Substitutions in a minibinder against a PqqD family protein

The target is a PqqD family protein from Bacillota.

Target sequence: MQLKLKSDLILREVADQHVIVPVGKRVQEVTSIVYISSSAAYLWEYMKNNEFEIDDLVKMIVEHYDGVSEETARKDVEGYIKLLTDNYIIDDGRVRGSVYVRVPKK

Starting binder: QPFYLSPEAARIILKDVRRFYRDELRNQGLSPPEIRRILDRITLRVIPLDGDGSEGPYRPKDERNN

A model of the two together, with the target as the first chain:
């Protein structure tokens, strides 16, 4: 199944880190700012511009990085996507019409 | 450890984000107390892919050794 990132996010480089920054109305509800590794940022640049599947990202890792097995890349990518989903970064298409991101209040 | 950043790097990132957000929230019409409450709650989280360092288990195939 195709996945995509939410559109109200930008990636900033600050203090030699890659920081995912929500923008727009969502800013009022943000409680956490997420930073990611350089390999995660490499995948982010693709994901920002494309719908994707897990297999697409696994292929990118194996092709771009030396000595990474497909099995290792798959585990890492699946964990990465799960964490992005849990942090309201993946657009899962299931958002009710008022809010795309569920922001923890308490 | 919930963070893999030095305290200095974390401070710089939060300062940058809070400055950026202050302007955005003001433009959205929020009052100074509301803005302060929002900015004071912001924390940092890491989402790792290949570990917690810049040179984790992944090394790029930049292949030219440069």
């Amino acid at each position: 199944m195709q996945l995509k990132l939410k559109s109200d996010l930008i990636l900033r480089e600050v203090a030699d880190q890659h920081v995912i920054v929500p923008v727009g109305k969502r800013v009022q509800e943000v409680t956490s700012i997420v930073y990611i590794s350089s390999s995660a940022a490499y995948l982010w640049e693709y994901m920002k511009n494309n719908e994707f599947e897990i297999d697409d990202l696994v292929k990118m890792i194996v092709e771009h990085y030396d000595g990474v097995s497909e099995e290792t890349a798959r585990k890492d990518v699946e964990g990465y996507i799960k964490l992005l989903t849990d942090n309201y970064i993946i657009d899962d298409g299931r958002v009710r019409g008022s809010v795309y991101v569920r922001v923890p209040k308490k | 450890q919930p963070f893999y950043l030095s305290p200095e790097a974390a401070r710089i990132i939060l300062k940058d984000v809070r400055r950026f957000y202050r302007d955005e929230l003001r433009n959205q019409g929020l009052s100074p107390p509301e803005i302060r409450r929002i900015l004071d709650r912001i924390t940092l989280r890491v989402i790792p892919l290949d570990g917690d360092g810049s040179e984790g288990p992944y090394r790029p195939k930049d292949e030219r050794n440069n």

All structures and changes in binding described here are computed predictions, not measurements.

1. Is the interaction with the target likely to be reinforced by changing the binder's aspartate 52 to serine? Yes, likely reinforced, and this mutant becomes the working design. Neither residue makes a steady target contact from this loop, though the binder's Phe3 gains a backbone hydrogen bond to target Tyr35. Removing a negative charge near target Asp76 may help.

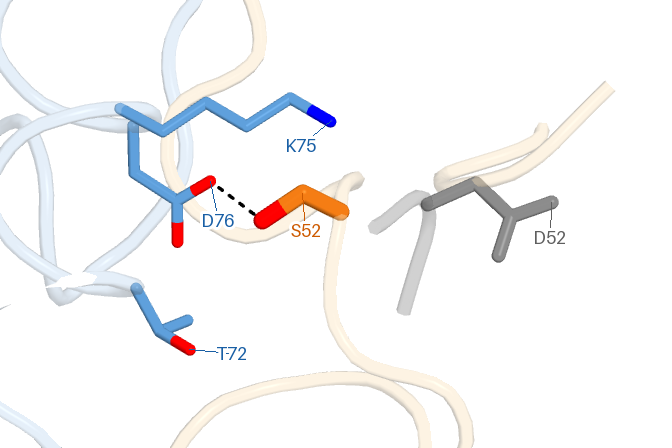
Aspartate 52 to serine near target Thr72, Lys75 and Asp76, with the old binder laid onto the new pose (old side chain gray, new orange, target blue). The close-ups each come from a single predicted structure, whose polar contacts are dashed; the text follows the consensus of the predictions, so the two can differ.

2. Determine whether predicted binding rises after changing aspartate 16 to isoleucine and isoleucine 47 to valine. No, it falls sharply, so both are dropped. In the binder's first helix, Ile16 cannot keep the salt bridge to target Arg12. In its strand, the shorter Val47 still meets target Val34, Tyr80, Leu83 and Leu84 but misses Asn87. Either loss could matter.

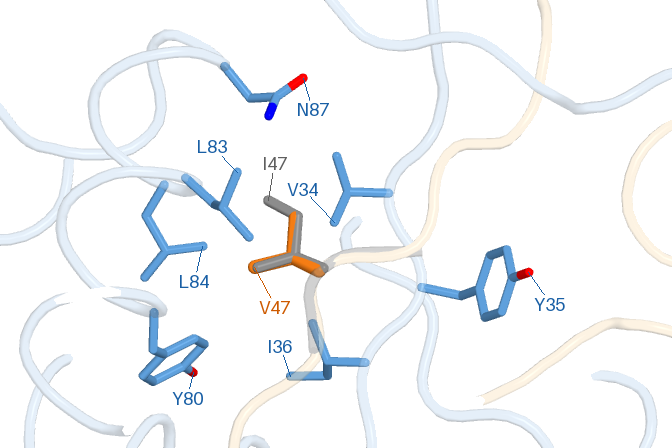
Isoleucine 47 to valine among target Val34, Tyr80, Leu83, Leu84 and Asn87.

3. Does changing tyrosine 58 to tryptophan make this a weaker binder in the model? Yes, weaker, and the tyrosine stays. Both rings lie against target Ser39, Ile61, Tyr65, Val68 and Asp76, but only tyrosine hydrogen-bonds to Asp76. This binder loop position seems to need the hydroxyl as well as a ring.

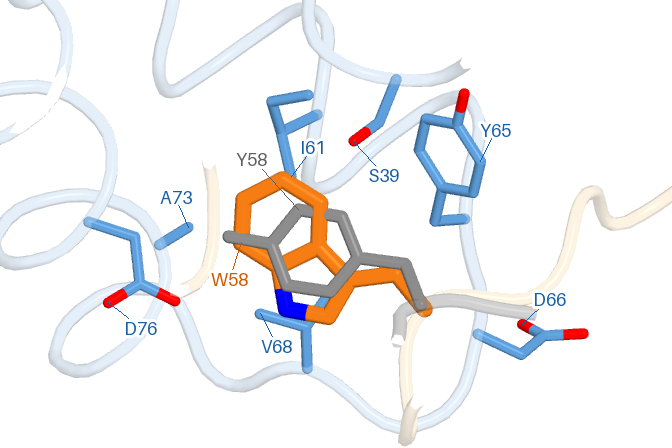
Tyrosine 58 to tryptophan beside target Ser39, Ile61, Tyr65, Val68 and Asp76.

4. Is predicted binding preserved, improved or reduced following leucine 5 to isoleucine and arginine 59 to isoleucine? Improved, and both join the working design. These loop positions keep their contacts, Ile5 with target Gln17 and Tyr35, and Ile59 through its backbone with target Asp66. The binder's Phe3 trades its hydrogen bond to target Tyr35 for packing, but the source of the gain is unclear.

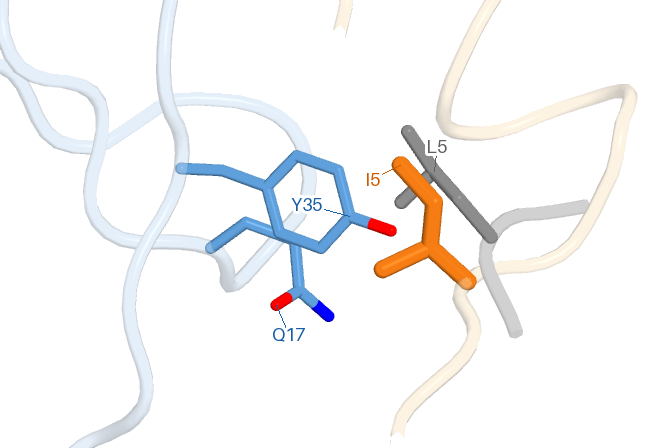
Leucine 5 to isoleucine beside target Gln17 and Tyr35.

5. Is the interaction likely to be reinforced by arginine 45 to glutamate, serine 54 to alanine and tyrosine 58 to leucine? No, likely badly undermined, and none is kept. The binder's Leu58 touches only target Tyr65, giving up most of the ring's packing and the Asp76 hydrogen bond. Glu45 reverses a charge in the binder's strand while keeping its backbone bonds, and position 54 has no steady contact. The shares of the loss cannot be separated here.

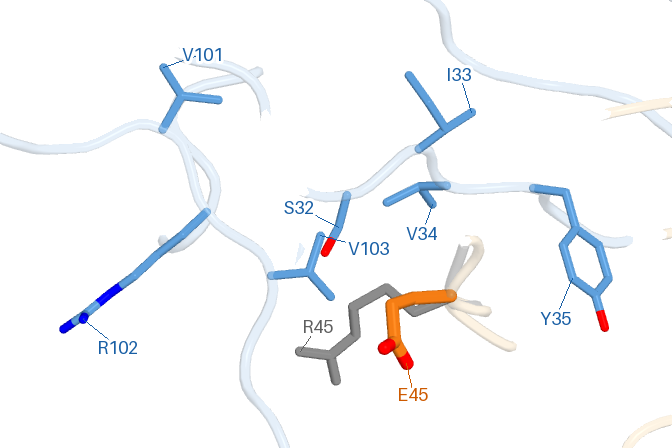
Arginine 45 to glutamate near target Ile33, Tyr35, Val101 and Val103.

6. Determine whether predicted binding rises after tyrosine 58 to tryptophan in the present working design. No, it falls steeply, and tyrosine is retained. The hydrogen bond to target Asp76 again disappears, and now the binder's Asp50 also releases target Ser37 and Ser39. The larger ring may disturb the neighboring loop.

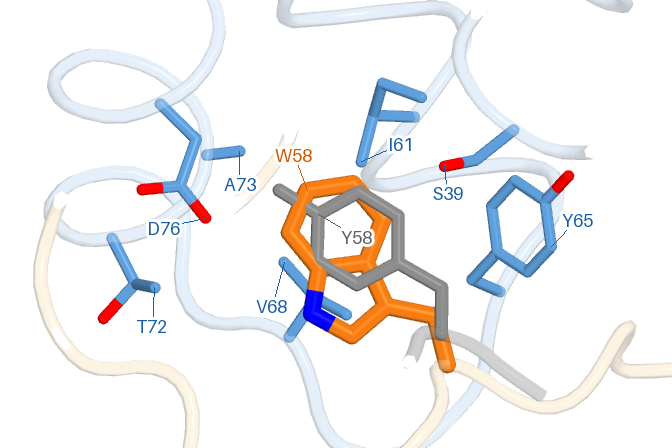
Tyrosine 58 to tryptophan among target Ser39, Ile61, Tyr65, Val68 and Asp76.

7. Is aspartate 62 to tryptophan expected to make a weaker binder? Yes, much weaker, so it is discarded. Neither loop residue touches the target steadily. Elsewhere, the binder's Glu55 and Arg64 gain contacts, while its Pro48 leaves target Leu83 and its Asp50 loses the bond to target Ser39. A rearranged loop is a plausible cause.

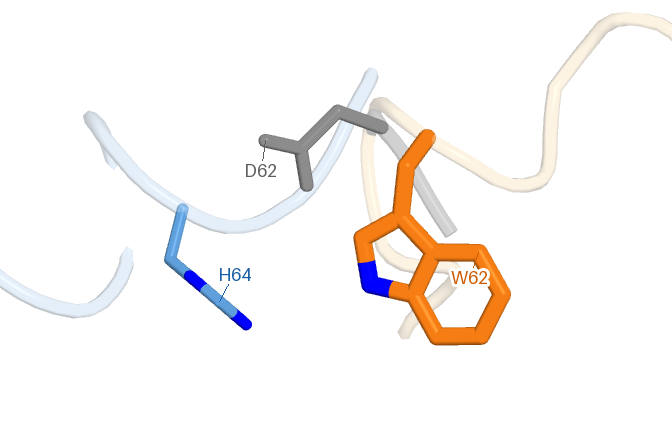
Aspartate 62 to tryptophan near target His64.

8. Is modelled binding preserved, improved or reduced following glycine 51 to arginine? Reduced, and glycine stays. The binder's Arg51 only grazes target Asp76, forming no salt bridge. Its neighbor Ser52 gains hydrogen bonds to that aspartate, but Asp50 loses those to target Ser37 and Ser39. Glycine's flexibility may let this loop sit properly.

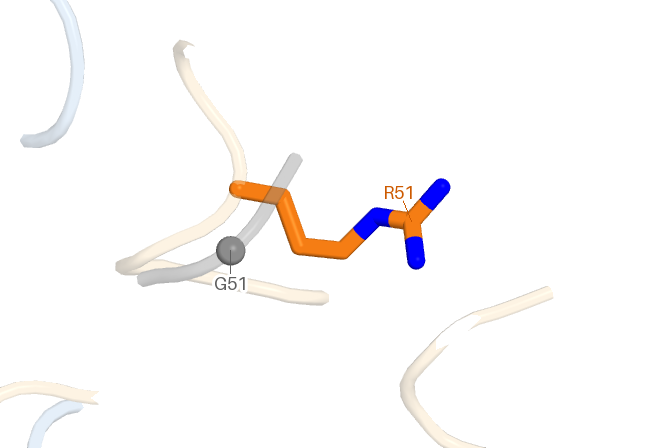
Glycine 51 to arginine, with no target residue close enough to draw.

9. Is the interaction likely to be reinforced by isoleucine 13 to phenylalanine and aspartate 50 to serine? No, likely severely undermined, and both are rejected. In the working design, helical Ile13 rests on target Val14, Gln17 and Val19, and Asp50 bonds to the two target serines. The mutant cannot be placed reliably on the target, so its contacts are unknown.

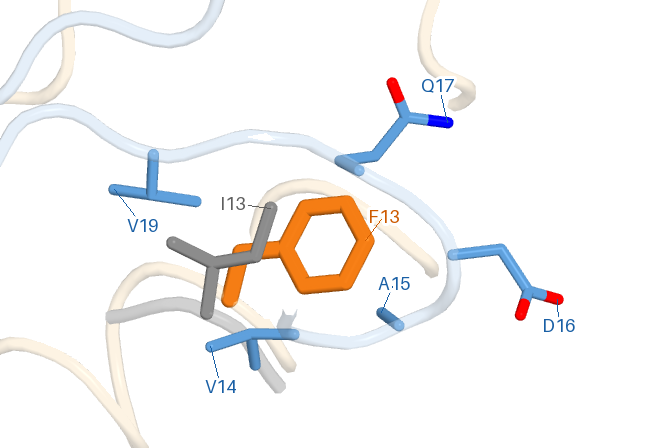
Isoleucine 13 to phenylalanine, with the mutant laid onto the earlier pose, near target Val14, Gln17 and Val19.

10. Determine whether computed binding rises after aspartate 50 to alanine. No, it falls, and aspartate remains. A methyl group cannot accept hydrogen bonds from target Ser37 and Ser39, and the binder's Ala50 merely brushes target Asp76. This lone substitution suggests that those bonds are worth keeping.

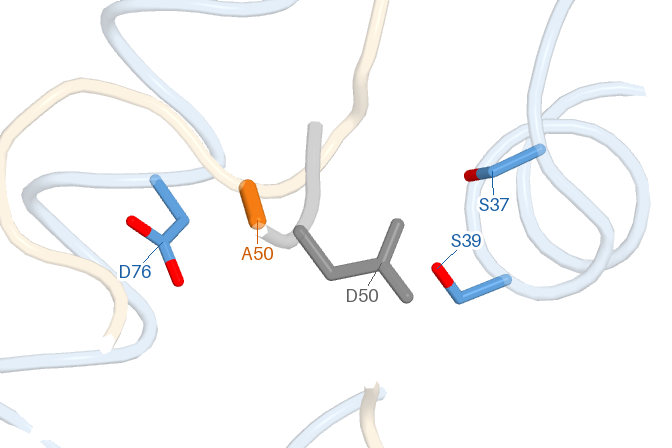
Aspartate 50 to alanine beside target Ser37, Ser39 and Asp76.

11. Do phenylalanine 3 to glutamine, isoleucine 47 to valine and lysine 61 to leucine together make a weaker binder in the prediction? Yes, far weaker, and all are dropped. The binder's Gln3 abandons target Tyr35, Ile36 and Ser37, and its Val47 packs against only target Tyr80 and Leu83. Leu61 loses the lysine's hydrogen bonds and nearly all its packing along the target's 62–66 stretch. With three areas thinned, no single cause stands out.

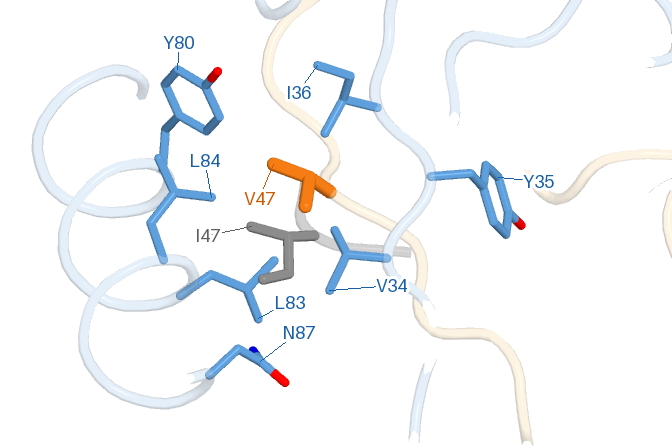
Isoleucine 47 to valine near target Val34, Tyr80, Leu83, Leu84 and Asn87.

12. Is predicted binding preserved, improved or reduced following arginine 45 to glutamate alone? Greatly reduced, so arginine stays. Backbone pairing with target Ile33 and Tyr35 survives, but contact with target Val101 goes, as does the binder's Phe3 packing on Tyr35. These modest changes hardly explain the drop, and the charge reversal may be responsible.

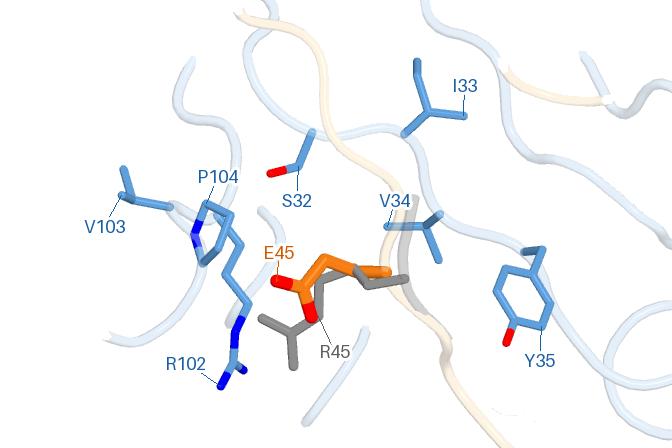
Arginine 45 to glutamate near target Ile33, Tyr35, Arg102 and Val103.

13. Is the interaction likely to be reinforced by alanine 9 to methionine, leucine 30 to valine and leucine 44 to isoleucine? Yes, likely reinforced, and all three enter the working design. From the first helix, the longer Met9 packs against target Ala15 and Gln17, where alanine scarcely reached Ala15. Val30 keeps its loop contact with target Gln28. In the strand, Ile44 holds target Ile33 but leaves Tyr35, which the binder's Ile13 now meets. Fuller helix packing may help, though no substitution is isolated.

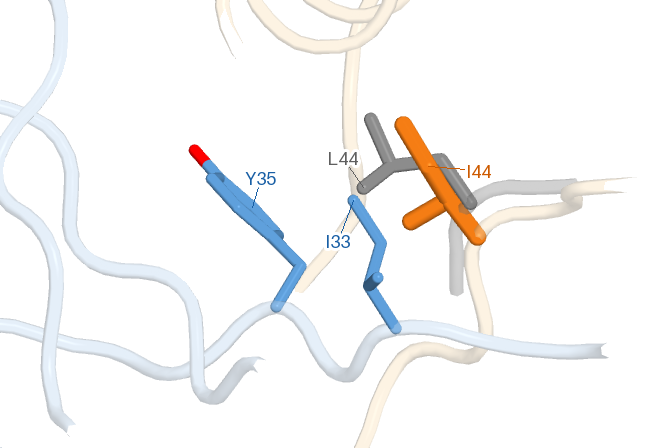
Leucine 44 to isoleucine beside target Ile33 and Tyr35.

14. Determine whether modelled binding rises after phenylalanine 20 to arginine. No, it stays about flat, and the mutant is not adopted. The binder's helical Arg20 loses target Val23 and brings a like charge close to target Arg12, whose salt bridge with binder Asp16 disappears. The contacts do not explain why this costs so little.

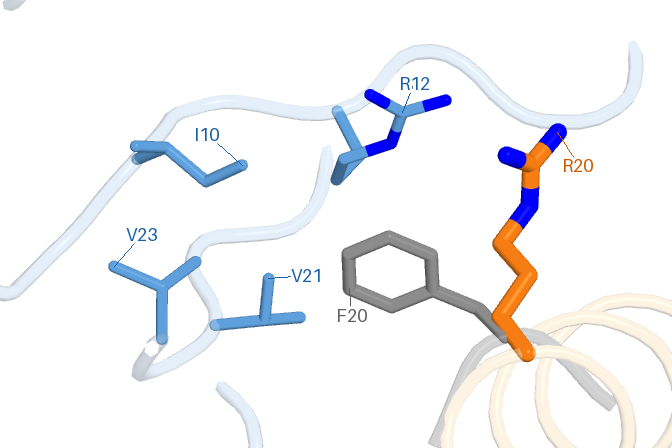
Phenylalanine 20 to arginine near target Ile10, Arg12, Val21 and Val23.

15. Are glutamate 34 to arginine, glycine 51 to arginine and tyrosine 58 to tryptophan predicted to make a weaker binder? Yes, weaker, and none carries forward. Position 34, in the binder's second helix, has no steady contact either way. The binder's Arg51 hardly reaches target Asp76, and its Trp58 lacks the hydrogen bond to it. Both were also unfavorable alone.

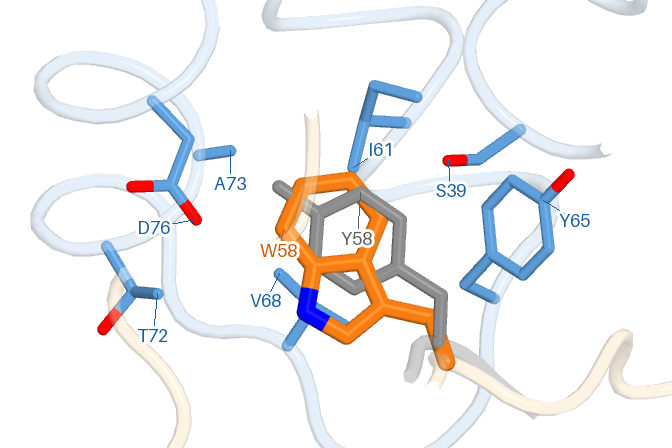
Tyrosine 58 to tryptophan beside target Ile61, Tyr65, Val68 and Asp76.

16. Is computed binding preserved, improved or reduced following phenylalanine 20 to leucine, valine 30 to leucine and leucine 49 to tryptophan? Reduced, and the working design stands. The binder's Leu20 loses target Val23, while its Leu30 keeps target Gln28. In the loop after the strand, Trp49 retains most of leucine's contacts and adds hydrogen bonds, but binder Ile47 loses target Tyr80 and Leu84. The bulky ring may crowd its neighbor out, although it is not tested alone.

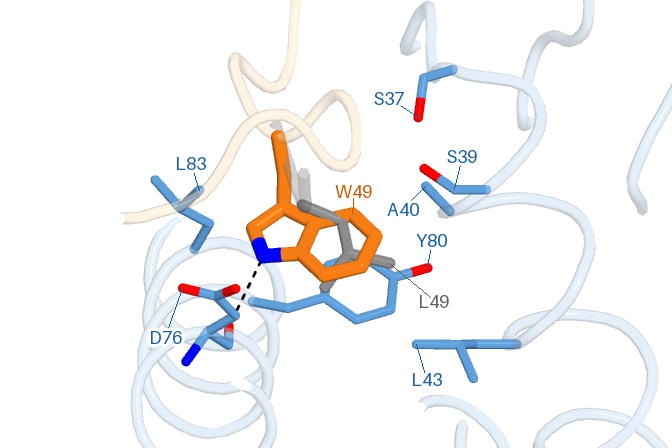
Leucine 49 to tryptophan among target Ser39, Ala40, Leu43, Asp76 and Tyr80.

17. Is the interaction likely to be reinforced by proline 57 to glutamate? No, likely undermined, so proline is kept. It has no steady target contact, and glutamate only skims target Ser37 and Ser38. The binder's Asp50 loses both serine bonds and its Leu49 leaves target Val77, suggesting that proline's rigidity helps shape the loop.

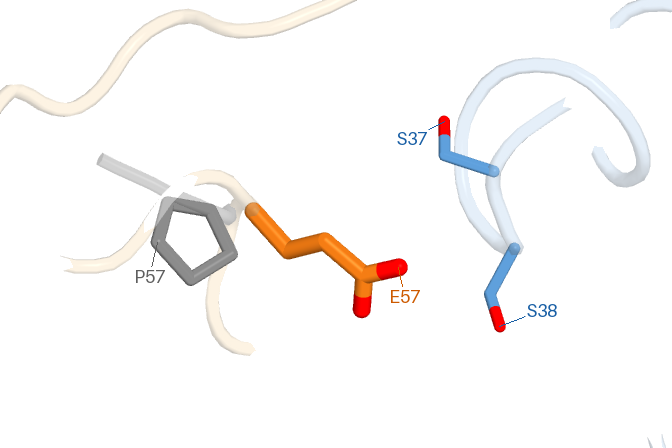
Proline 57 to glutamate near target Ser37 and Ser38.

18. Determine whether predicted binding rises after tyrosine 21 to tryptophan. No, it falls, and tyrosine stays in the first helix. Tryptophan keeps the hydrogen bond to the backbone of target Pro22 and trades target Val30 for Val21 and Ile33. However, the binder's Arg41 loses its bonds to the backbone of target Gln28 and Val30, perhaps because the larger ring shifts that segment.

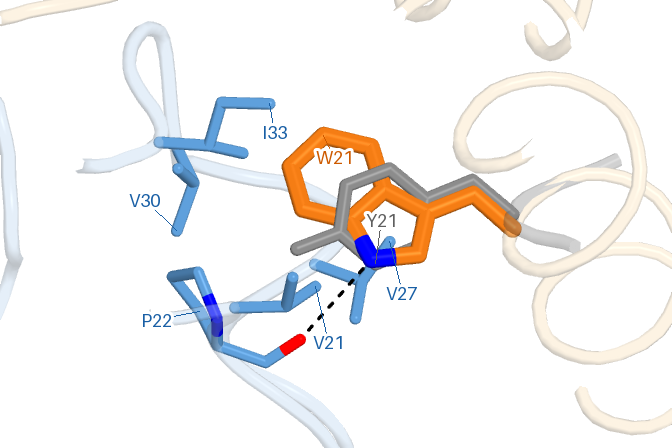
Tyrosine 21 to tryptophan among target Val21, Pro22, Val27, Val30 and Ile33.

19. Are methionine 9 to isoleucine, isoleucine 42 to valine and serine 54 to proline expected to make a weaker binder? Yes, much weaker, and none is kept. The binder's Ile9 only brushes target Ala15 and Gln17, and its Val42 exchanges target Val30 and Ile33 for Thr31. Pro54 makes no steady contact but could constrain its loop. Lost reach is a plausible, unproven cause.

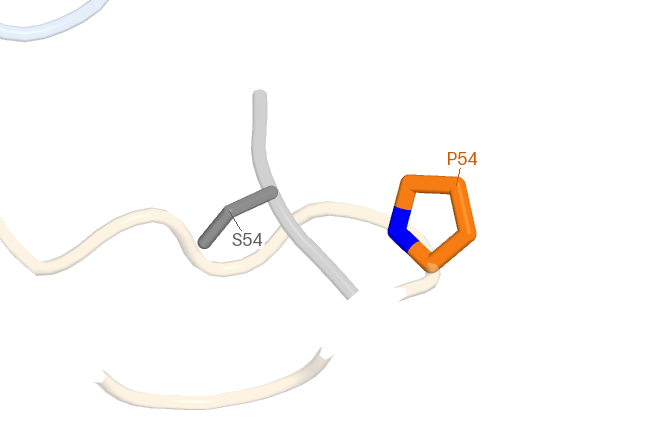
Serine 54 to proline, with the old binder laid onto the new pose and no target residue close enough to draw.

The best design overall is mutant 13, which has a confidently modelled interface and is predicted to bind far better than the start. It carries Ile5, Met9, Val30, Ile44, Ser52 and Ile59.

Final binder: QPFYISPEMARIILKDVRRFYRDELRNQGVSPPEIRRILDRITIRVIPLDGSGSEGPYIPKDERNN

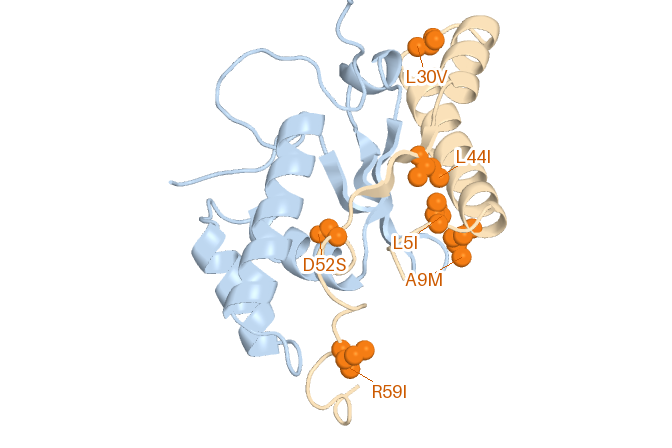
The whole final complex, with the target pale blue, the binder pale orange and side chains that differ from the start as orange spheres.

The predictions favor a binder strand whose residues 43, 45 and 47 pair with the target backbone at Thr31, Ile33 and Tyr35, with arginine rather than glutamate at 45. Binder Ile47 and Leu49 supply medium-sized hydrophobic side chains on either side of target Tyr80, and Phe3 covers target Tyr35. Along the binder's first helix, the preferred set is Met9, Ile13 and Tyr21, while position 20 tolerates arginine. Several of these preferences rest on combined substitutions.

The clearest polar preferences are binder Asp50, bonding to target Ser37 and Ser39, and binder Tyr58, whose ring packs against target Tyr65 while its hydroxyl reaches Asp76. The predictions argue against tryptophan at binder positions 21, 58 and 62, against shortening the hydrophobic contacts, and against treating Gly51, Pro57 or Asp62 as free to change merely because they make no steady contact with the target.